The target was a bacterial stress-response A/B barrel domain-containing protein, with this sequence: MIRHTVAFRLKHEVGSAEETSFLADALVLAKIPSVRNFEQLRQTSPKNDFTVGFSMEFDDQAGYDTYNLHPLHVAFVRDRWMPEVADFLEIDYTRL

The starting design was a 78-residue minibinder: KKKKFFFFYIKIEIEEIDSDDEDDEFVLKLEYKNKEHYKRFKIYFDKKDPDFPESPKETIKNFLFLVEQYENGNYPPL

The predicted pose of the binder on its target:
Amino acid sequence: MIRHTVAFRLKHEVGSAEETSFLADALVLAKIPSVRNFEQLRQTSPKNDFTVGFSMEFDDQAGYDTYNLHPLHVAFVRDRWMPEVADFLEIDYTRL
Amino acid sequence: KKKKFFFFYIKIEIEEIDSDDEDDEFVLKLEYKNKEHYKRFKIYFDKKDPDFPESPKETIKNFLFLVEQYENGNYPPL
């Protein structure tokens, strides 16, 4: 099992209609067959400037590779992520 | 004299999976490397699965889009 997470900050204000639209469109990522347990999260720690998090799981690397190159993922990256995300940090895990 | 690695390289291979029934399963192996990045992907295709593209062409297009972003200094997000 691989857990894929990203913490990020949008160019949009927290609570804005633009943030809401971005998060609604990101739900398409949960439709990708290899994606499990997709979650959208509010980042609350005062120790960083990120505002939002995504979390998802893959059974194995093959599922992760399929996600990375999936048309829905690439389209979301091109059309929403790249123009609208100001900064992010990706952290992936496997179980100890 | 140092070797000139001014650009990047990609490698695209199709490998058929040995199947008793049909020659319908294959793996697409994609590799991208430059001075700063090294990425490899293995994408499995099964013509019997209607949820995946039957052609590796669309997957290769998506891979090349990501390579283009890395070469332009944009890192692929999530």
């Amino acid at each position: 099992m691989i857990r894929h997470t990203v913490a990020f900050r949008l160019k949009h204000e927290v609570g804005s209609a633009e943030e809401t639209s971005f998060l609604a469109d990101a739900l398409v990522l949960a439709k990708i067959p290899s994606v499990r347990n997709f979650e959208q999260l509010r980042q609350t720690s005062p120790k960083n400037d990120f505002t939002v998090g995504f979390s998802m799981e893959f059974d194995d690397q093959a599922g992760y590779d399929t996600y990375n190159l999936h048309p829905l993922h690439v389209a979301f990256v091109r059309d929403r992520w790249m123009p609208e995300v100001a900064d992010f940090l990706e952290i992936d895990y496997t179980r100890l | 004299k140092k070797k000139k690695f001014f650009f990047f390289y990609i490698k695209i291979e199709i490998e058929e999976i040995d199947s008793d029934d049909e020659d319908d399963e294959f793996v697409l192996k994609l590799e991208y490397k430059n001075k700063e990045h090294y990425k490899r992907f293995k994408i499995y295709f099964d013509k019997k699965d209607p949820d995946f593209p039957e052609s590796p062409k669309e997957t290769i297009k998506n891979f090349l889009f990501l390579v283009e972003q890395y070469e332009n200094g944009n890192y692929p997000p999530l």

Every structure and every change in binding came from prediction, and none from measurement.

The first variant was L78K. The binder's C-terminal Leu78 lay against target Val6, Leu29, Phe54 and Trp81, with a backbone hydrogen bond to target His73. With L78K, predicted binding weakened sharply. No reliable pose emerged, perhaps because a charged side chain was unwelcome among those hydrophobic residues. The starting design remained the parent sequence.

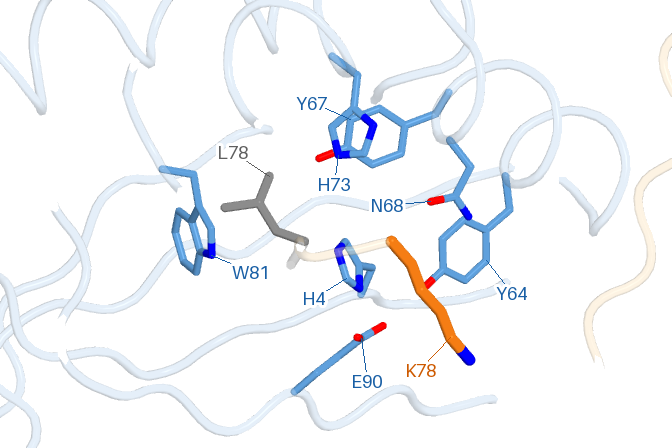
L78K is overlaid on the parent pose near target His73 and Trp81, with the old side chain gray, the new one orange and target residues blue. Each close-up shows one of several predicted models, with close polar atoms joined by dashes; the text goes by what most predictions agree on, which may be fewer bonds.

Next came F65Q, in the binder's first helix, where Phe65 rested on target Val74 and Arg78. The predicted affinity was flagged as far lower. The complex could not be modelled with confidence, and a plausible reason was that polar glutamine could not replace the ring's broad nonpolar face.

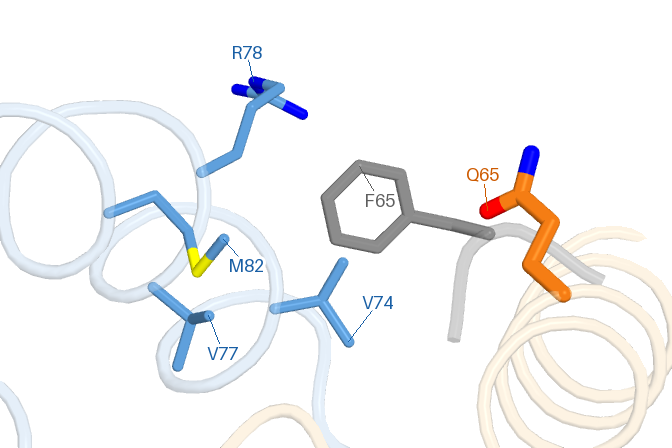
F65Q is shown with target Val74, Val77, Arg78 and Met82.

Y44F removed the hydroxyl from Tyr44, a residue in the binder's third strand that touched target Ala62. Here the substitution lowered predicted binding severely. The binder's placement became uncertain, and that modest contact did not explain why a hydroxyl should matter so much.

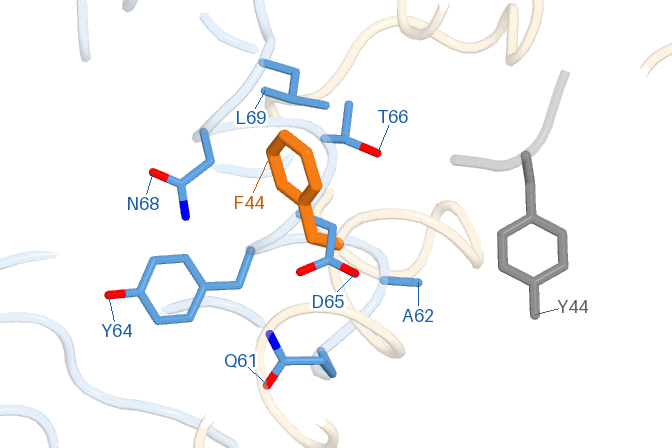
Y44F is overlaid on the parent pose near target Ala62 and Asp65.

Back in the binder's helix, E58M replaced a glutamate that leaned on target Pro71. With E58M, modelled binding became much weaker, and no dependable pose was found. Methionine could in principle have packed against proline too, so the cause remained unclear.

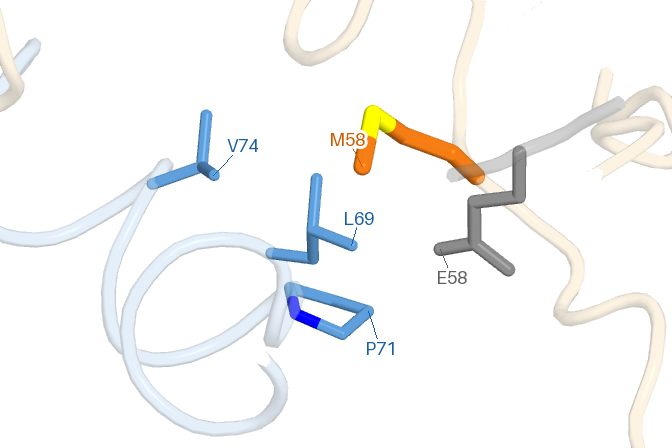
E58M is shown with target Leu69, Pro71 and Val74.

L30F enlarged Leu30, in the binder's second strand, which only grazed target Leu69. The affinity prediction came back steeply down. There was no convincing complex to inspect, but the larger ring may have disturbed the binder's own packing.

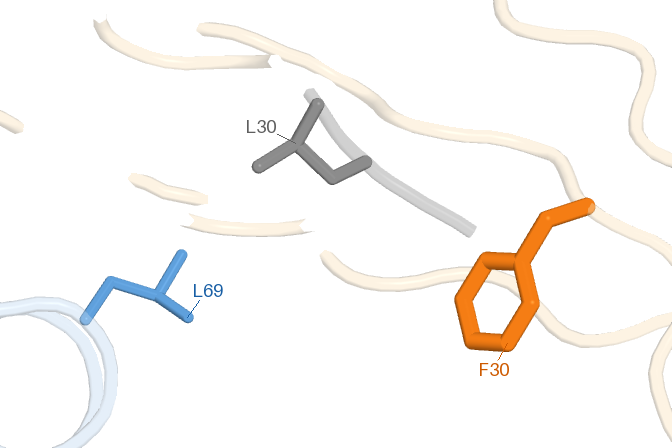
L30F is overlaid on the parent pose beside target Leu69.

Then came F41H+I43V+Q69I+P77V. The binder's third-strand Phe41 and Ile43 both met target Asp65 and Leu69, and Phe41 also reached target Asn68. Its helical Gln69 touched target Met82, while its tail residue Pro77 sat against target Val77, Trp81 and Phe88. Here the combination greatly lowered computed binding. The pose was unresolved, and no single substitution could be blamed.

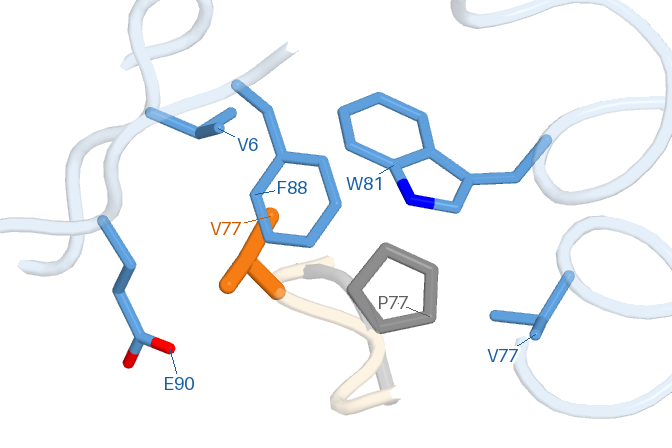
P77V is shown with target Val77, Trp81 and Phe88.

Q69I was then tried alone, at the position facing target Met82. With Q69I, predicted binding held about steady. Isoleucine kept that contact, while binder Asn74 lost target Met82 and binder Leu66 gained target Leu69. The preceding loss therefore probably required one or more of the other substitutions. The parent sequence was still the starting design.

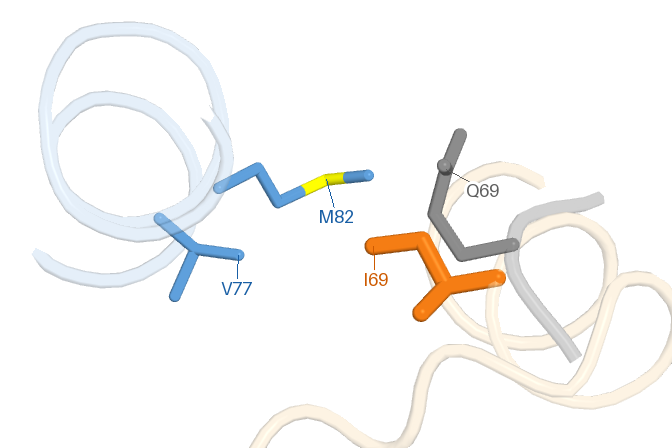
Q69I is shown with target Val77 and Met82.

L78Y returned to the binder's terminal leucine, nestled among target Val6, Leu29, Phe54 and Trp81. Computed affinity registered a drop. Tyrosine made backbone hydrogen bonds to target His4 and His73 and touched target Asn68, but gave up leucine's hydrophobic contacts, suggesting that the ring did not fit the same space.

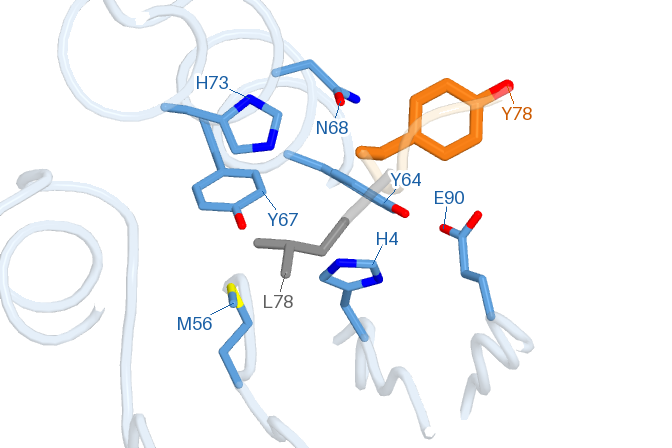
L78Y is shown with target His4, Asn68 and His73.

L78A cut that same leucine back to a methyl group. Here the substitution raised predicted binding. Binder Ala78 formed a backbone hydrogen bond to target His4, and binder Pro77 now reached target Val6. Tyrosine had also bonded to that histidine, so the likelier advantage was a small side chain that let the tail settle. This variant became the parent sequence.

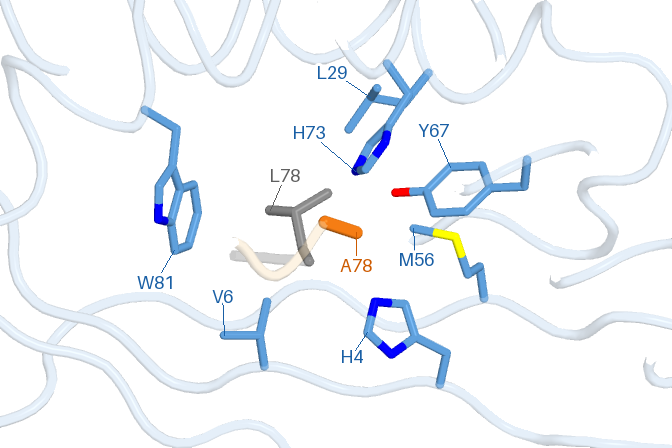
L78A is shown with target His4, Val6 and Trp81.

L30Y+F63L+F65L+A78G followed. Binder Leu30 brushed target Leu69 and binder Phe63 pressed against it; binder Phe65 now covered target Val74, Val77 and Arg78, and binder Ala78 bonded to target His4. With these substitutions, expected binding weakened drastically, leaving no trustworthy pose. Losing the helix's aromatic rings, crowding the strand or loosening the tail could each have contributed.

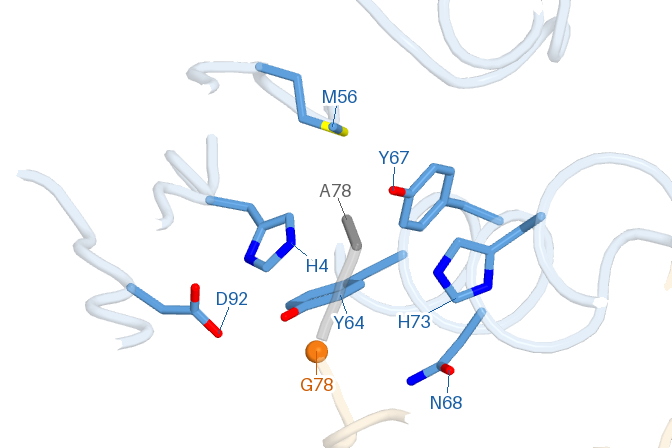
A78G is overlaid on the parent pose near target His4, Tyr67 and His73.

N62Y altered the binder's helical Asn62, which hydrogen-bonded to the backbone of target Leu69 and touched target Val74. Predicted affinity was flagged as sharply down. The binder could not be placed reliably, probably because a long, bulky tyrosine could not reproduce the short amide's bond to the target backbone.

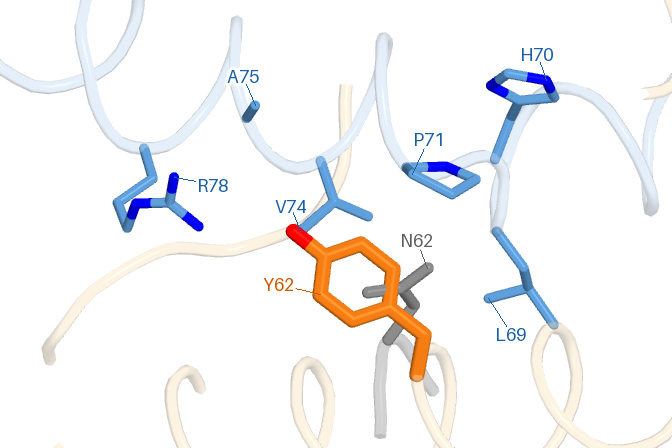
N62Y is overlaid on the parent pose near target Leu69, Pro71 and Val74.

The next variant was F6G+F65W+L66M+P77S. In the binder, loop residue Phe6 had no consistent target contact, and helical Leu66 skimmed target Asn68 and Leu69. Binder Phe65 lay across target Val74, Val77 and Arg78, while binder Pro77 touched target Val6, Trp81, Phe88 and Glu90 and made a backbone hydrogen bond to target His73. Here the set raised modelled binding, and it became the parent sequence.

Binder Trp65 kept the old ring's contacts and extended to target Met82. Binder Ser77 made a backbone hydrogen bond to target Trp81, hydrogen-bonded to target Glu90 and touched target Phe88. The new glycine and methionine had no lasting target contacts, but binder Glu58, Pro76 and Ala78 picked up target Pro71, Met82 and Phe76, respectively. The wider ring and the new polar bonds were plausible contributors, though neither was tested alone.

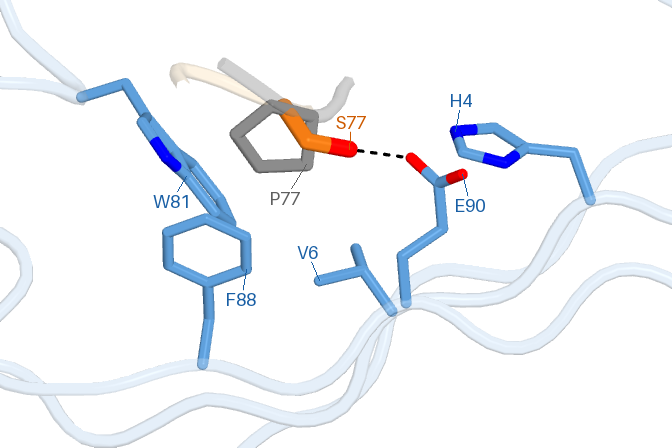
P77S is shown with target Trp81, Phe88 and Glu90.

I43Q replaced the binder's third-strand isoleucine, which rested against target Asp65 and Leu69. With I43Q, predicted binding fell a long way. No pose was credible, and the likely lesson was that the target's leucine needed a nonpolar neighbour here.

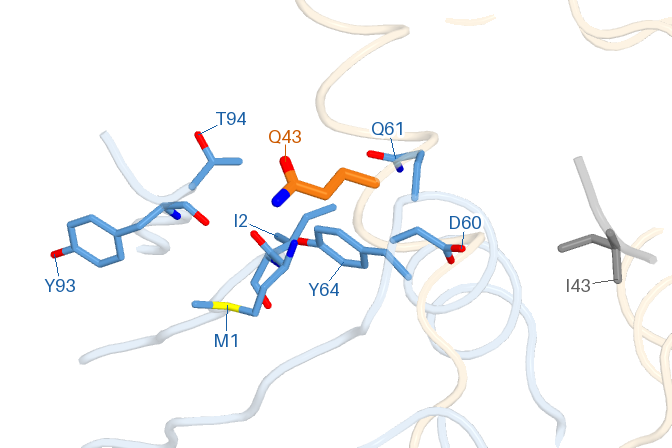
I43Q is overlaid on the parent pose, with target Asp60, Gln61 and Tyr64 among the residues drawn.

On the same binder strand, R40H changed an arginine that scarcely reached target Asp65. The affinity prediction came back essentially flat. Histidine's contact was just as marginal, consistent with a position at the edge of the interface, and the substitution was not kept.

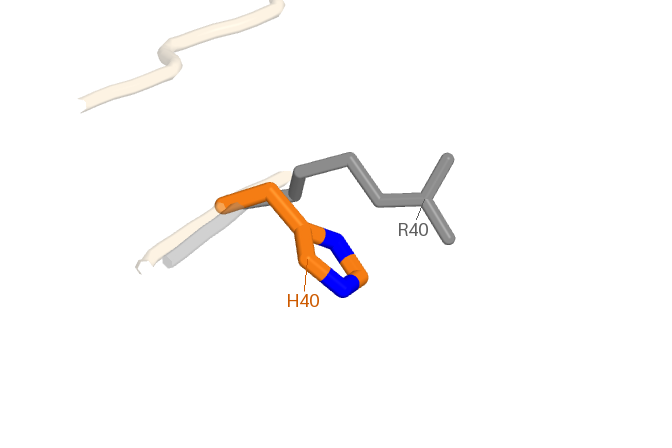
R40H is shown with no target residue close enough to be drawn.

In K42E+W65Y+Q69V+N74G, the old binder Lys42 had a backbone hydrogen bond to target Asp65, and binder Trp65 spanned target Val74, Val77, Arg78 and Met82. Binder Gln69 and Asn74 also touched that methionine. Here the substitutions lowered expected binding.

Binder Glu42 preserved the backbone bond and binder Val69 still met target Met82, but Gly74 in the binder's tail hardly did, and binder Tyr65 retained only target Val74 and Arg78. Elsewhere in the binder, Phe52, Met66 and Tyr75 gained contacts while Glu58 and Pro76 lost some. Thinner coverage of target Val77 and Met82 may have been responsible, although no substitution was isolated. The parent sequence stood.

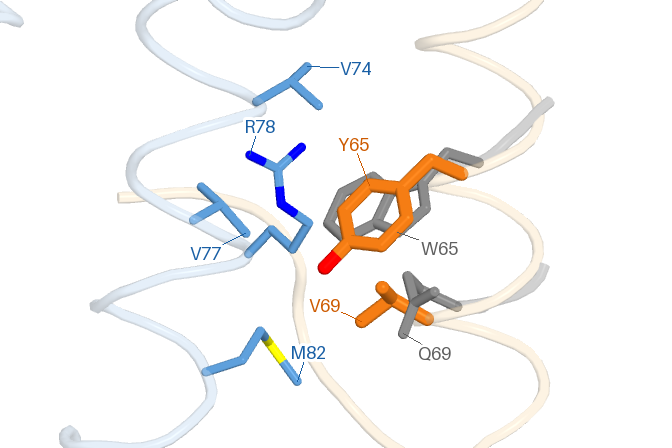
W65Y+Q69V is shown with target Val74, Val77, Arg78 and Met82.

F41D put an acid in place of the binder's third-strand phenylalanine, which covered target Asp65, Asn68 and Leu69. Computed affinity registered a large fall. Binder Asp41 still touched target Asp65 and Leu69, but lost target Asn68 and brought its negative charge close to the target's aspartate. Repulsion probably compounded the loss of the ring.

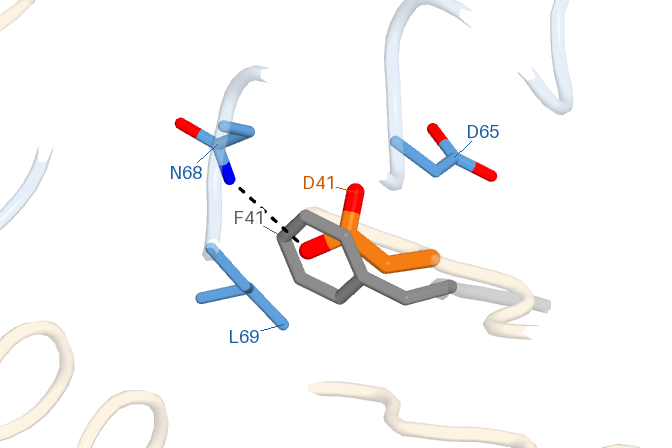
F41D is shown with target Asp65, Asn68 and Leu69.

Y75R changed a tyrosine in the binder's tail that made only glancing contact with target Phe88. With Y75R, predicted binding improved. Binder Arg75 lay against that strand residue and hydrogen-bonded to its backbone, plausibly because arginine combines a long aliphatic stem with hydrogen-bond donors. Binder Met66 also gained target Leu69, while binder Pro76 lost target Val77 and Met82, and binder Ser77 lost target Phe88. The substitution was kept.

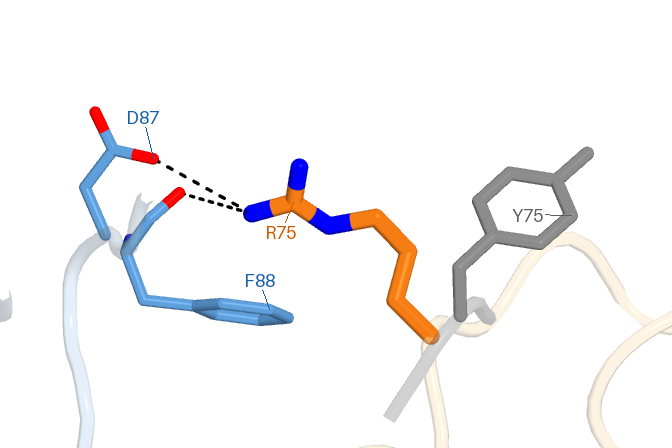
Y75R is shown with target Asp87 and Phe88.

That variant was the best overall, carrying F6G+F65W+L66M+Y75R+P77S+L78A. It was predicted to bind far better than the starting design, through a confidently modelled interface, and its sequence was: KKKKFGFFYIKIEIEEIDSDDEDDEFVLKLEYKNKEHYKRFKIYFDKKDPDFPESPKETIKNFLWMVEQYENGNRPSA

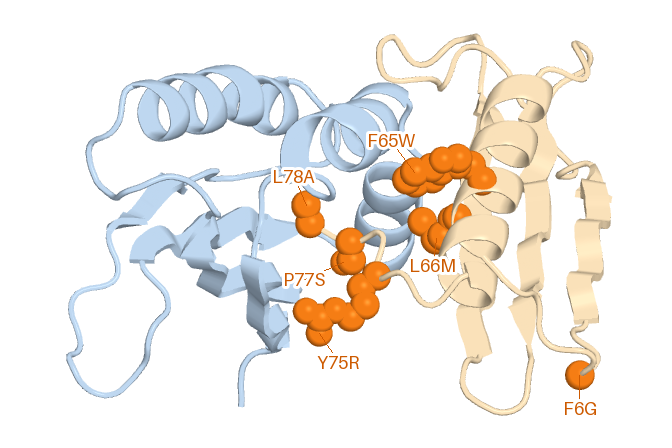
The final complex is shown with the target pale blue, the binder pale orange and side chains that differ from the start as orange spheres.

So what did this target want from a binder? Around target Asp65 and Leu69, the predictions favored nonpolar side chains at binder positions 41 and 43, with the short amide of binder Asn62 bonding to the target backbone. Over target Val74, Val77, Arg78 and Met82, they favored a broad aromatic ring at binder position 65, tryptophan in the best design. In the binder's tail, they favored Arg75 against target Phe88 and a small Ala78 near target His4, with Ser77, accepted only as part of a group, bonding to target Trp81 and Glu90.

Binder positions 40 and 69 each tolerated the substitution tried alone there, whereas binder Leu30, Tyr44 and Glu58 were better left unchanged, for reasons the contacts did not reveal. Within the binder, the predictions argued against an acid beside target Asp65, glutamine at positions 43 and 65, a bulky ring at position 62, and lysine or tyrosine at the C-terminus.